Scientist: The lichenan-specific phosphotransferase enzyme IIB component presents a mixed surface: exposed hydrophobic side chains, loops with polar backbone groups, and a basic patch. A binder has to cover the greasy parts without leaving the polar ones buried and unpaired.

The target sequence is: MNIMLACCAGMSTSILVNAMEKAAADQGKDYKIWADNTTAVADQLGNFDVLLLGPQVRHMQRKMTKLVDGKAPVAVIDAVAYGRADGAAVLKQAEDLVNA

The starting design, a helical minibinder of 94 residues, is: SLIDALENAAKLIDDPNLKRSEKKKAKKALYRVAKEAGKDEATYTLLAFYAEIIIEYLAVKLSDEPVLPEDVANMKKLAKAKVKEMIKIVKAAQ

Structure prediction before any mutation:
């Protein structure tokens, strides 16, 4: 499963990606997880199975959903999980969206 | 001081004439707050997240891209709240 995180390319996003990678490895799951600025999403169309938006860029959800055009689910990361860098919780959020 | 940096951020949130140079300096100062007051990884992560909420609002103020007025107002409220939260955390760490 390919999981793209998009936000303002801040330090807290990198911490969360590392925590998600650790959680995936601990669960024996071979996921590709990366983060970039929301401006990079257009170049990544077709490369992700789910797009997760940082809570900082919640205002961009409508724009990103339109850009992805139904090719993958788009959701905003749970703010509590994001602030705690809870990689397992965010990984589960991604899985639930793909399996819906 | 760290508190001075946070009070300056609050000032910039309310400044109708925000300049790009001021946002750049505030971004640097807010990450410095997170680094210096973040005694452990959990506190650093939270402070960095709060800093990024503030920085994104300042970016929206400077951006030419349309954002719904409702979203801008909510982002402003949230940015102001996070400055207050960061001040509380910094004071507790002193």
């Amino acid at each position: 499963m390919n999981i793209m995180l998009a936000c303002c390319a801040g330090m807290s996003t990198s911490i969360l990606v590392n925590a998600m990678e650790k959680a995936a490895a601990d669960q024996g799951k071979d996921y590709k997880i990366w983060a970039d600025n929301t401006t990079a999403v257009a170049d990544q169309l077709g490369n992700f199975d789910v797009l997760l938006l940082g809570p900082q860029v919640r205002h961009m959800q409508r724009k990103m959903t339109k850009l992805v055009d139904g090719k993958a689910p788009v959701a905003v990361i749970d703010a509590v999980a994001y602030g705690r860098a809870d990689g397992a919780a965010v990984l589960k959020q991604a899985e639930d969206l793909v399996n819906a | 001081s760290l508190i001075d940096a946070l009070e300056n951020a609050a000032k910039l949130i309310d400044d109708p004439n925000l300049k790009r140079s001021e946002k750049k300096k505030a971004k640097k100062a807010l990450y410095r707050v997170a680094k210096e007051a973040g005694k452990d990884e959990a506190t650093y992560t939270l402070l960095a997240f709060y800093a990024e909420i503030i920085i994104e609002y300042l970016a929206v103020k400077l951006s030419d891209e349309p954002v719904l007025p409702e979203d801008v107002a909510n982002m402003k409220k949230l940015a102001k709240a996070k400055v207050k939260e960061m001040i509380k955390i910094v004071k507790a760490a002193q």

Colleague: Every structure here is a model, so each effect on binding is a prediction, not a measurement. Each round alters the parent sequence, meaning the best design so far.

Scientist: Start with D71S. The binder's D71, in helix 4, lies against the target's H59. In the model, does it help or hurt?

Colleague: It hurts badly, and no reliable complex is predicted. Serine is shorter and uncharged, so it may lose an attraction to the basic patch around H59. The parent sequence stays.

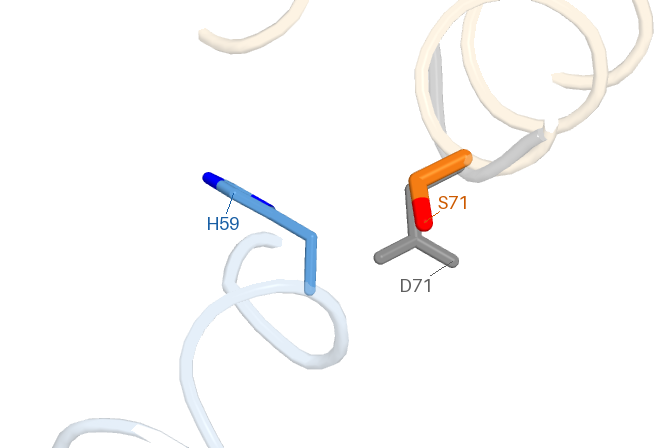
D71S laid onto the parent's pose near target H59, with the old side chain gray, the new one orange and target residues blue. Dashes in these pictures mark polar contacts in a single prediction; the discussion ignores those that don't recur across predictions.

Scientist: In binder helix 3, Y44 touches the target's I15, and E56 meets its Q56, V57 and H59. If the binder carried Y44F and E56H, would predicted binding get stronger?

Colleague: No, it is expected to weaken sharply, with no dependable pose. One substitution removes a hydroxyl and the other an acid near the basic patch, but their effects can't be separated. Neither is kept.

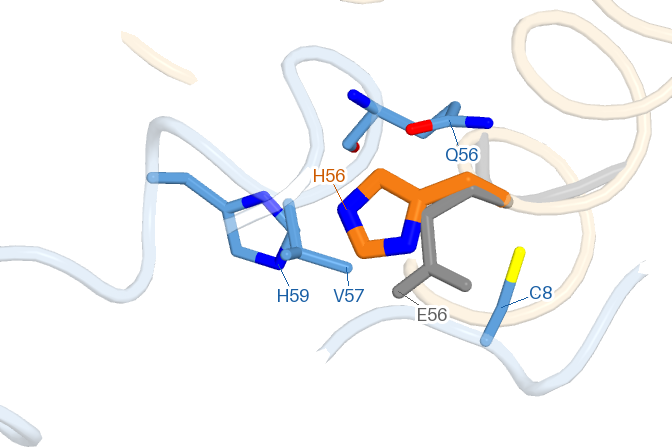
E56H laid onto the parent's pose, with target C8, Q56, V57 and H59.

Scientist: The binder's T45, also in helix 3, touches only the target's I15. What's the computed verdict on T45Y?

Colleague: Favorable: stronger predicted binding. Tyrosine keeps I15, reaches the target's S12, Y82, G83 and A85, and hydrogen-bonds to the Y82 backbone. The ring probably fills space that threonine leaves empty, with its hydroxyl anchoring the far end. Binder I53 also comes into contact with target Q56. T45Y enters the parent sequence.

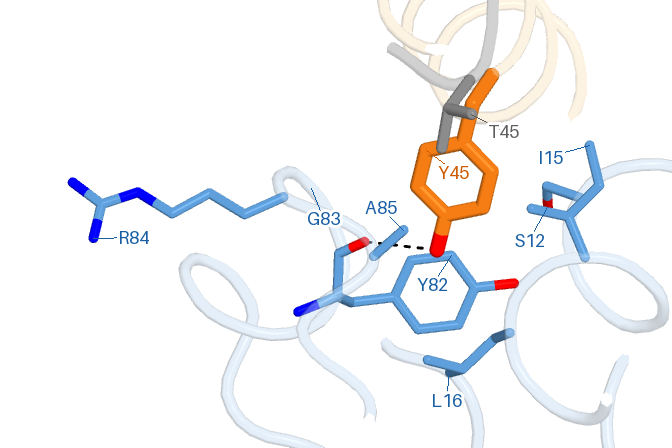
T45Y among target S12, I15, Y82, G83 and A85.

Scientist: Besides that I53 contact with target Q56, the binder's loop residue V67 rests on target H59. Sort I53N with V67Q by prediction: stronger binder, weaker binder, or no change.

Colleague: A much weaker binder, with no trustworthy pose modelled. Both substitutions trade a hydrocarbon for an amide, which could spoil packing against the target or within the binder. Either might be responsible, and both are dropped.

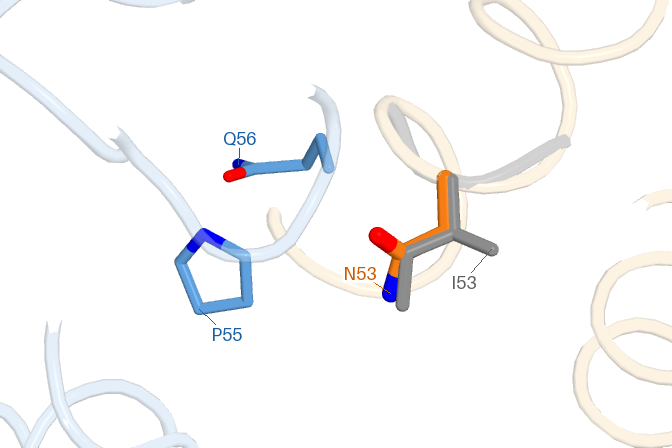
I53N laid onto the parent's pose beside target P55 and Q56.

Scientist: Binder E56 now touches the target's V57 and H59. True or false: E56K would cost the binder some predicted binding.

Colleague: True, a great deal is predicted to be lost, and the binder finds no convincing placement. Lysine reverses the charge near a basic part of the target. The earlier pair containing E56H also removed this acid, which fits a need for it, but only this round isolates the position. E56 stays.

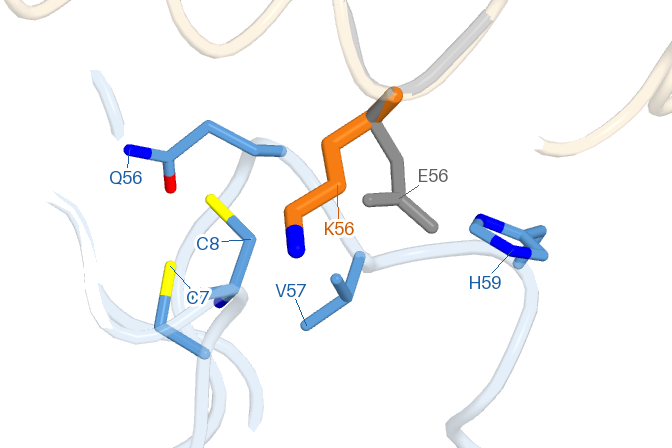
E56K laid onto the parent's pose, with target C8, Q56, V57 and H59.

Scientist: In the binder's loop, E65 touches the target's K63 and forms a salt bridge with it, while V67 sits on target H59. Are E65G and V67A together expected to help or hurt?

Colleague: They hurt severely in the prediction, which gives no reliable complex. Glycine cannot make the salt bridge and may loosen the loop, and alanine offers H59 less surface. I can't divide the blame, so the parent sequence keeps both original residues.

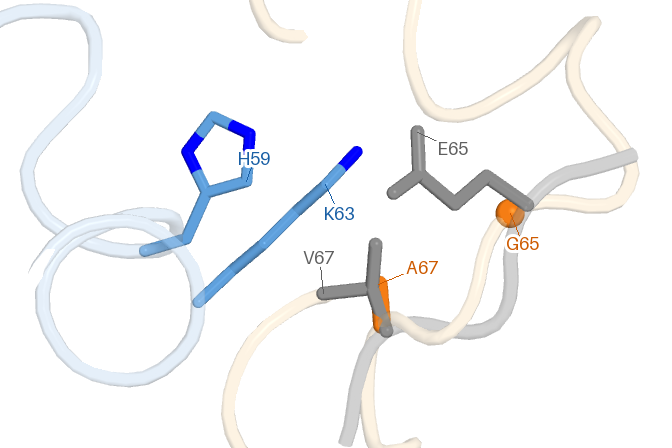
E65G and V67A laid onto the parent's pose near target H59 and K63.

Scientist: The binder's E52, in helix 3, touches the target's C8 and Q56 and hydrogen-bonds to S12, Q56 and the S12 backbone. Would E52K strengthen modelled binding?

Colleague: No, modelled binding would weaken drastically, leaving the pose uncertain. A carboxylate accepts hydrogen bonds from backbone NH groups and polar side chains. Lysine's charged tip can only donate, so it probably faces other donors. E52 remains.

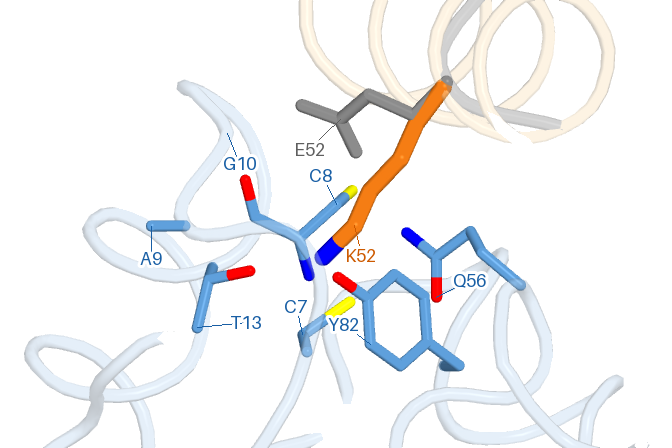
E52K laid onto the parent's pose, with target C8, A9, G10 and Q56.

Scientist: In binder helix 3, A42 has no consistent target contact, and F49 lies against the target's P55, Q56, Y82 and G83. What's the predicted verdict on A42P with F49Y?

Colleague: Favorable: the pair is computed to bind more strongly. P42 still makes no steady contact. Y49 keeps Q56, Y82 and G83 but leaves P55, and binder Y44 picks up target M11. These contacts don't really explain the gain. Proline might stiffen the start of the helix, or tyrosine might suit a partly polar spot, but neither is tested alone. Both are carried forward.

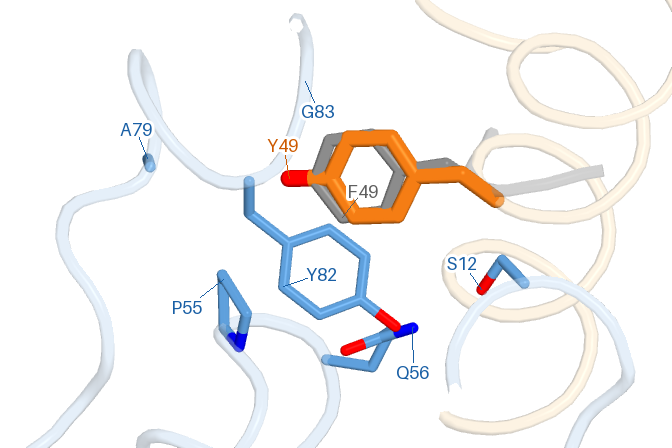
F49Y beside target P55, Q56, Y82 and G83.

Scientist: In this parent sequence, binder D71 touches target H59 and forms a salt bridge with target R62. Where does the model sort D71T: stronger, weaker, or unchanged?

Colleague: Far weaker predicted binding, without a credible pose. Threonine, like serine before it, offers a hydroxyl but no charge. Together they suggest that this position needs its carboxylate near H59 and R62, so aspartate stays.

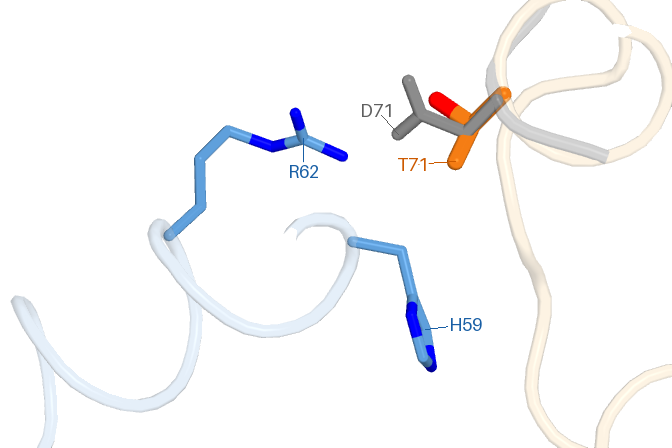
D71T laid onto the parent's pose near target H59 and R62.

Scientist: Binder Y45 spans the target's S12, I15, Y82, G83 and A85, with a hydrogen bond to the Y82 backbone. True or false: Y45V would cost predicted binding.

Colleague: True, and the computed loss is large. Valine touches only I15, as threonine did, and seems too short to bridge to Y82. Elsewhere, binder Y49 regains target P55 and binder Y44 loses target M11. We keep Y45.

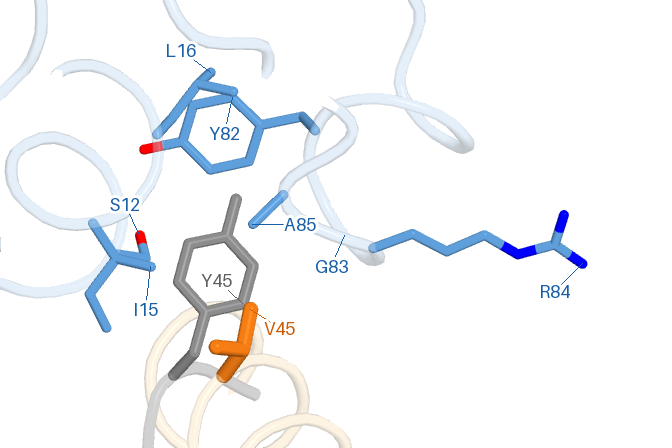
Y45V with target S12, I15, Y82, G83 and A85.

Scientist: The binder's A48, in helix 3, only grazes the target's M11 and S12. Does the model say A48L helps or hurts?

Colleague: It helps predicted binding. Leucine settles against both residues, probably closing a gap and covering the hydrophobic methionine. Binder Y49 also regains target P55. Some contacts go: binder E41 with target I15, binder Y44 with target M11, and binder E52 with target C8. The trade appears worthwhile, and A48L joins the parent sequence.

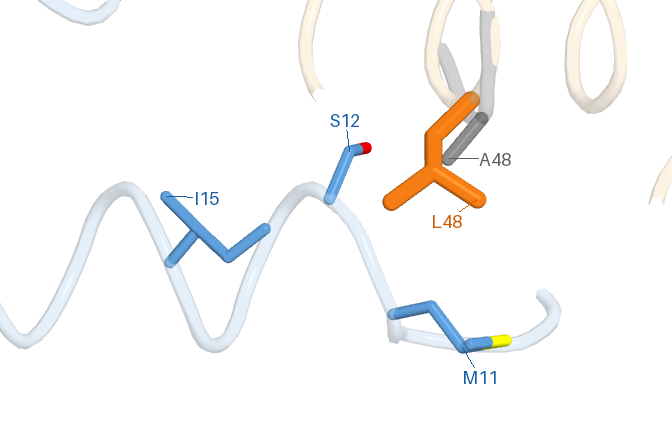
A48L beside target M11, S12 and I15.

Scientist: Binder Y45 still reaches from the target's S12 and I15 to Y82, G83 and A85. If the binder carried Y45L, would its predicted binding get stronger?

Colleague: No, it is predicted to weaken greatly. Leucine holds only I15 and cannot make the backbone hydrogen bond. New contacts of binder E52 with target G10 and binder E56 with target Q56 don't compensate. Since threonine, valine and leucine all fall short, tyrosine's reach, perhaps with its hydroxyl, seems to matter more than hydrophobicity alone. Y45 is retained.

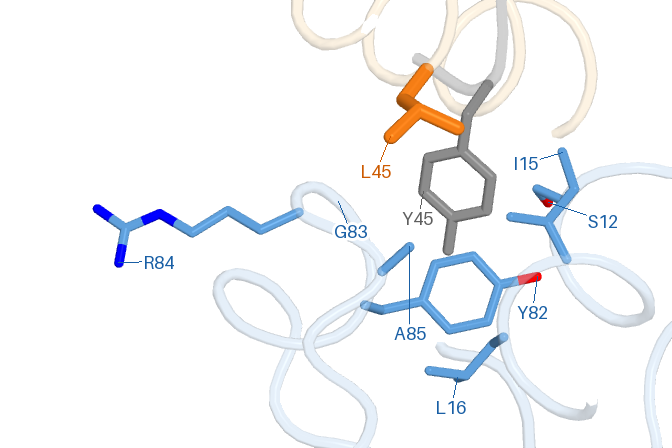
Y45L with target S12, I15, Y82, G83 and A85.

Scientist: Binder Y49 lies on the target's P55, Q56, Y82 and G83. What's the modelled verdict on Y49W?

Colleague: Indifferent: no real change in predicted binding. Tryptophan keeps P55, Y82 and G83, adds target A79, and hydrogen-bonds to Q56 instead of packing against it. The site apparently has room for a larger ring, but new contacts need not bring a net gain. The parent sequence keeps Y49.

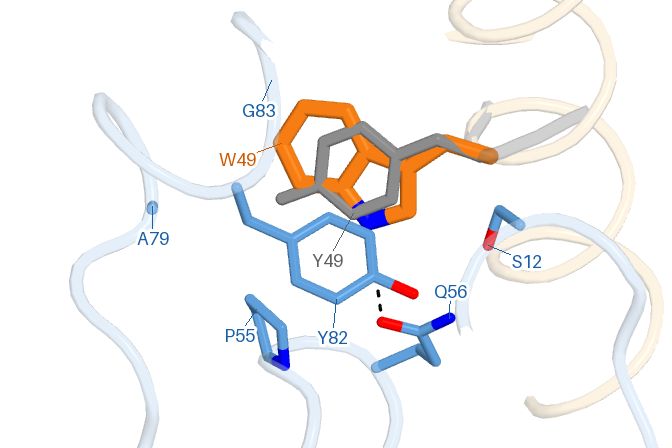
Y49W among target P55, Q56, A79, Y82 and G83.

Scientist: Binder E52 now hydrogen-bonds to the target's M11 and S12 backbone, and to S12 and Q56. Which bin does the prediction give E52H: stronger, weaker, or no change?

Colleague: A far weaker binder in the model, with no dependable pose. Histidine can accept a hydrogen bond, but its rigid, mostly neutral ring is unlikely to satisfy this cluster of donors. As with lysine, losing the carboxylate is the likely problem. E52 stays.

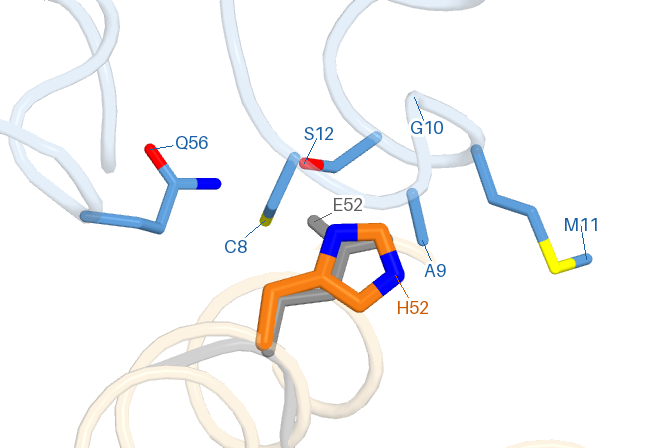
E52H laid onto the parent's pose, with target G10, M11, S12 and Q56.

Scientist: The binder's loop residue L68 just brushes the target's R62. True or false: L68V would give up some computed binding.

Colleague: True, computed binding drops. Valine brushes R62 much as leucine does, so the local contact doesn't explain it. Farther off, binder Y45 loses target S12 and Y82, including the hydrogen bond, while binder E52 gains target G10 and binder E56 gains target Q56. Perhaps an altered loop shifts how the whole binder sits. L68 is kept.

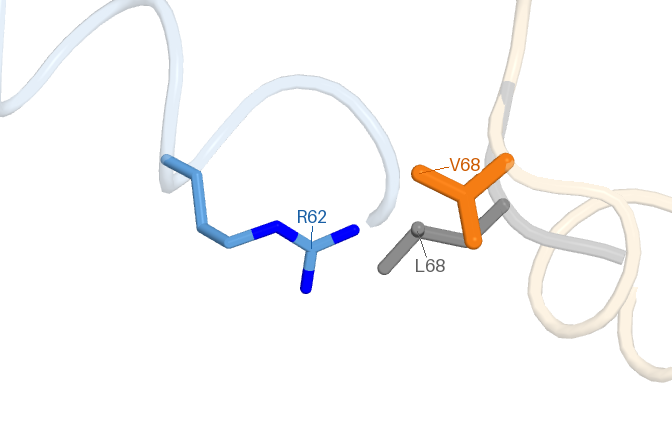
L68V near target R62.

Scientist: The binder's M75, in helix 4, rests against the target's H59. Is M75H predicted to help or hurt?

Colleague: It hurts modelled binding. Histidine makes only glancing contact with the target's Q56 and H59, although binder E52 picks up target G10. Flexible methionine probably molds to the H59 ring better than a shorter, polar ring can. M75 remains.

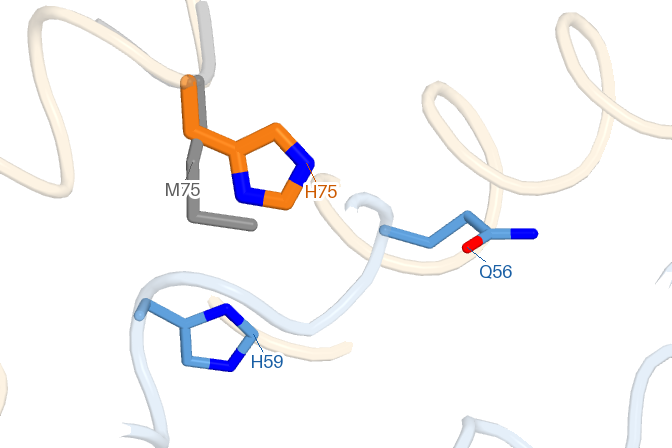
M75H near target Q56 and H59.

Scientist: Which design comes out best overall?

Colleague: The one carrying A42P, T45Y, A48L and F49Y. It is predicted to bind far better than the starting design, and its modelled interface is confident.

Its sequence is: SLIDALENAAKLIDDPNLKRSEKKKAKKALYRVAKEAGKDEPTYYLLLYYAEIIIEYLAVKLSDEPVLPEDVANMKKLAKAKVKEMIKIVKAAQ

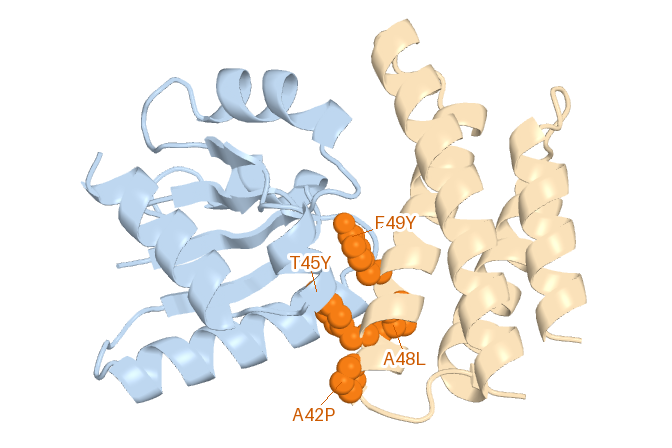
The final complex, with the target pale blue, the binder pale orange and side chains that differ from the start as orange spheres.

Scientist: So what does this target want from a binder?

Colleague: The predictions favor an interface carried mainly by helix 3. They want tyrosine at binder position 45, bridging from the target's I15 to its Y82 backbone, and a hydrophobic side chain such as leucine at 48, covering target M11 beside binder Y31. Position 49 suits an aromatic ring over target Y82 and G83, with tyrosine and tryptophan about equal. Position 52 needs a carboxylate for the target's M11 and S12 backbone and Q56.

Toward the basic patch, they favor acids at binder positions 56 and 71, and possibly 65, which pairs with target K63. Binder V60, V67 and M75 surround target H59 with nonpolar surface, though only M75 is tested alone. They argue against removing or reversing those acids, putting smaller aliphatic residues at 45, placing histidine at 75, or trimming L68 to valine, even though it hardly meets the target.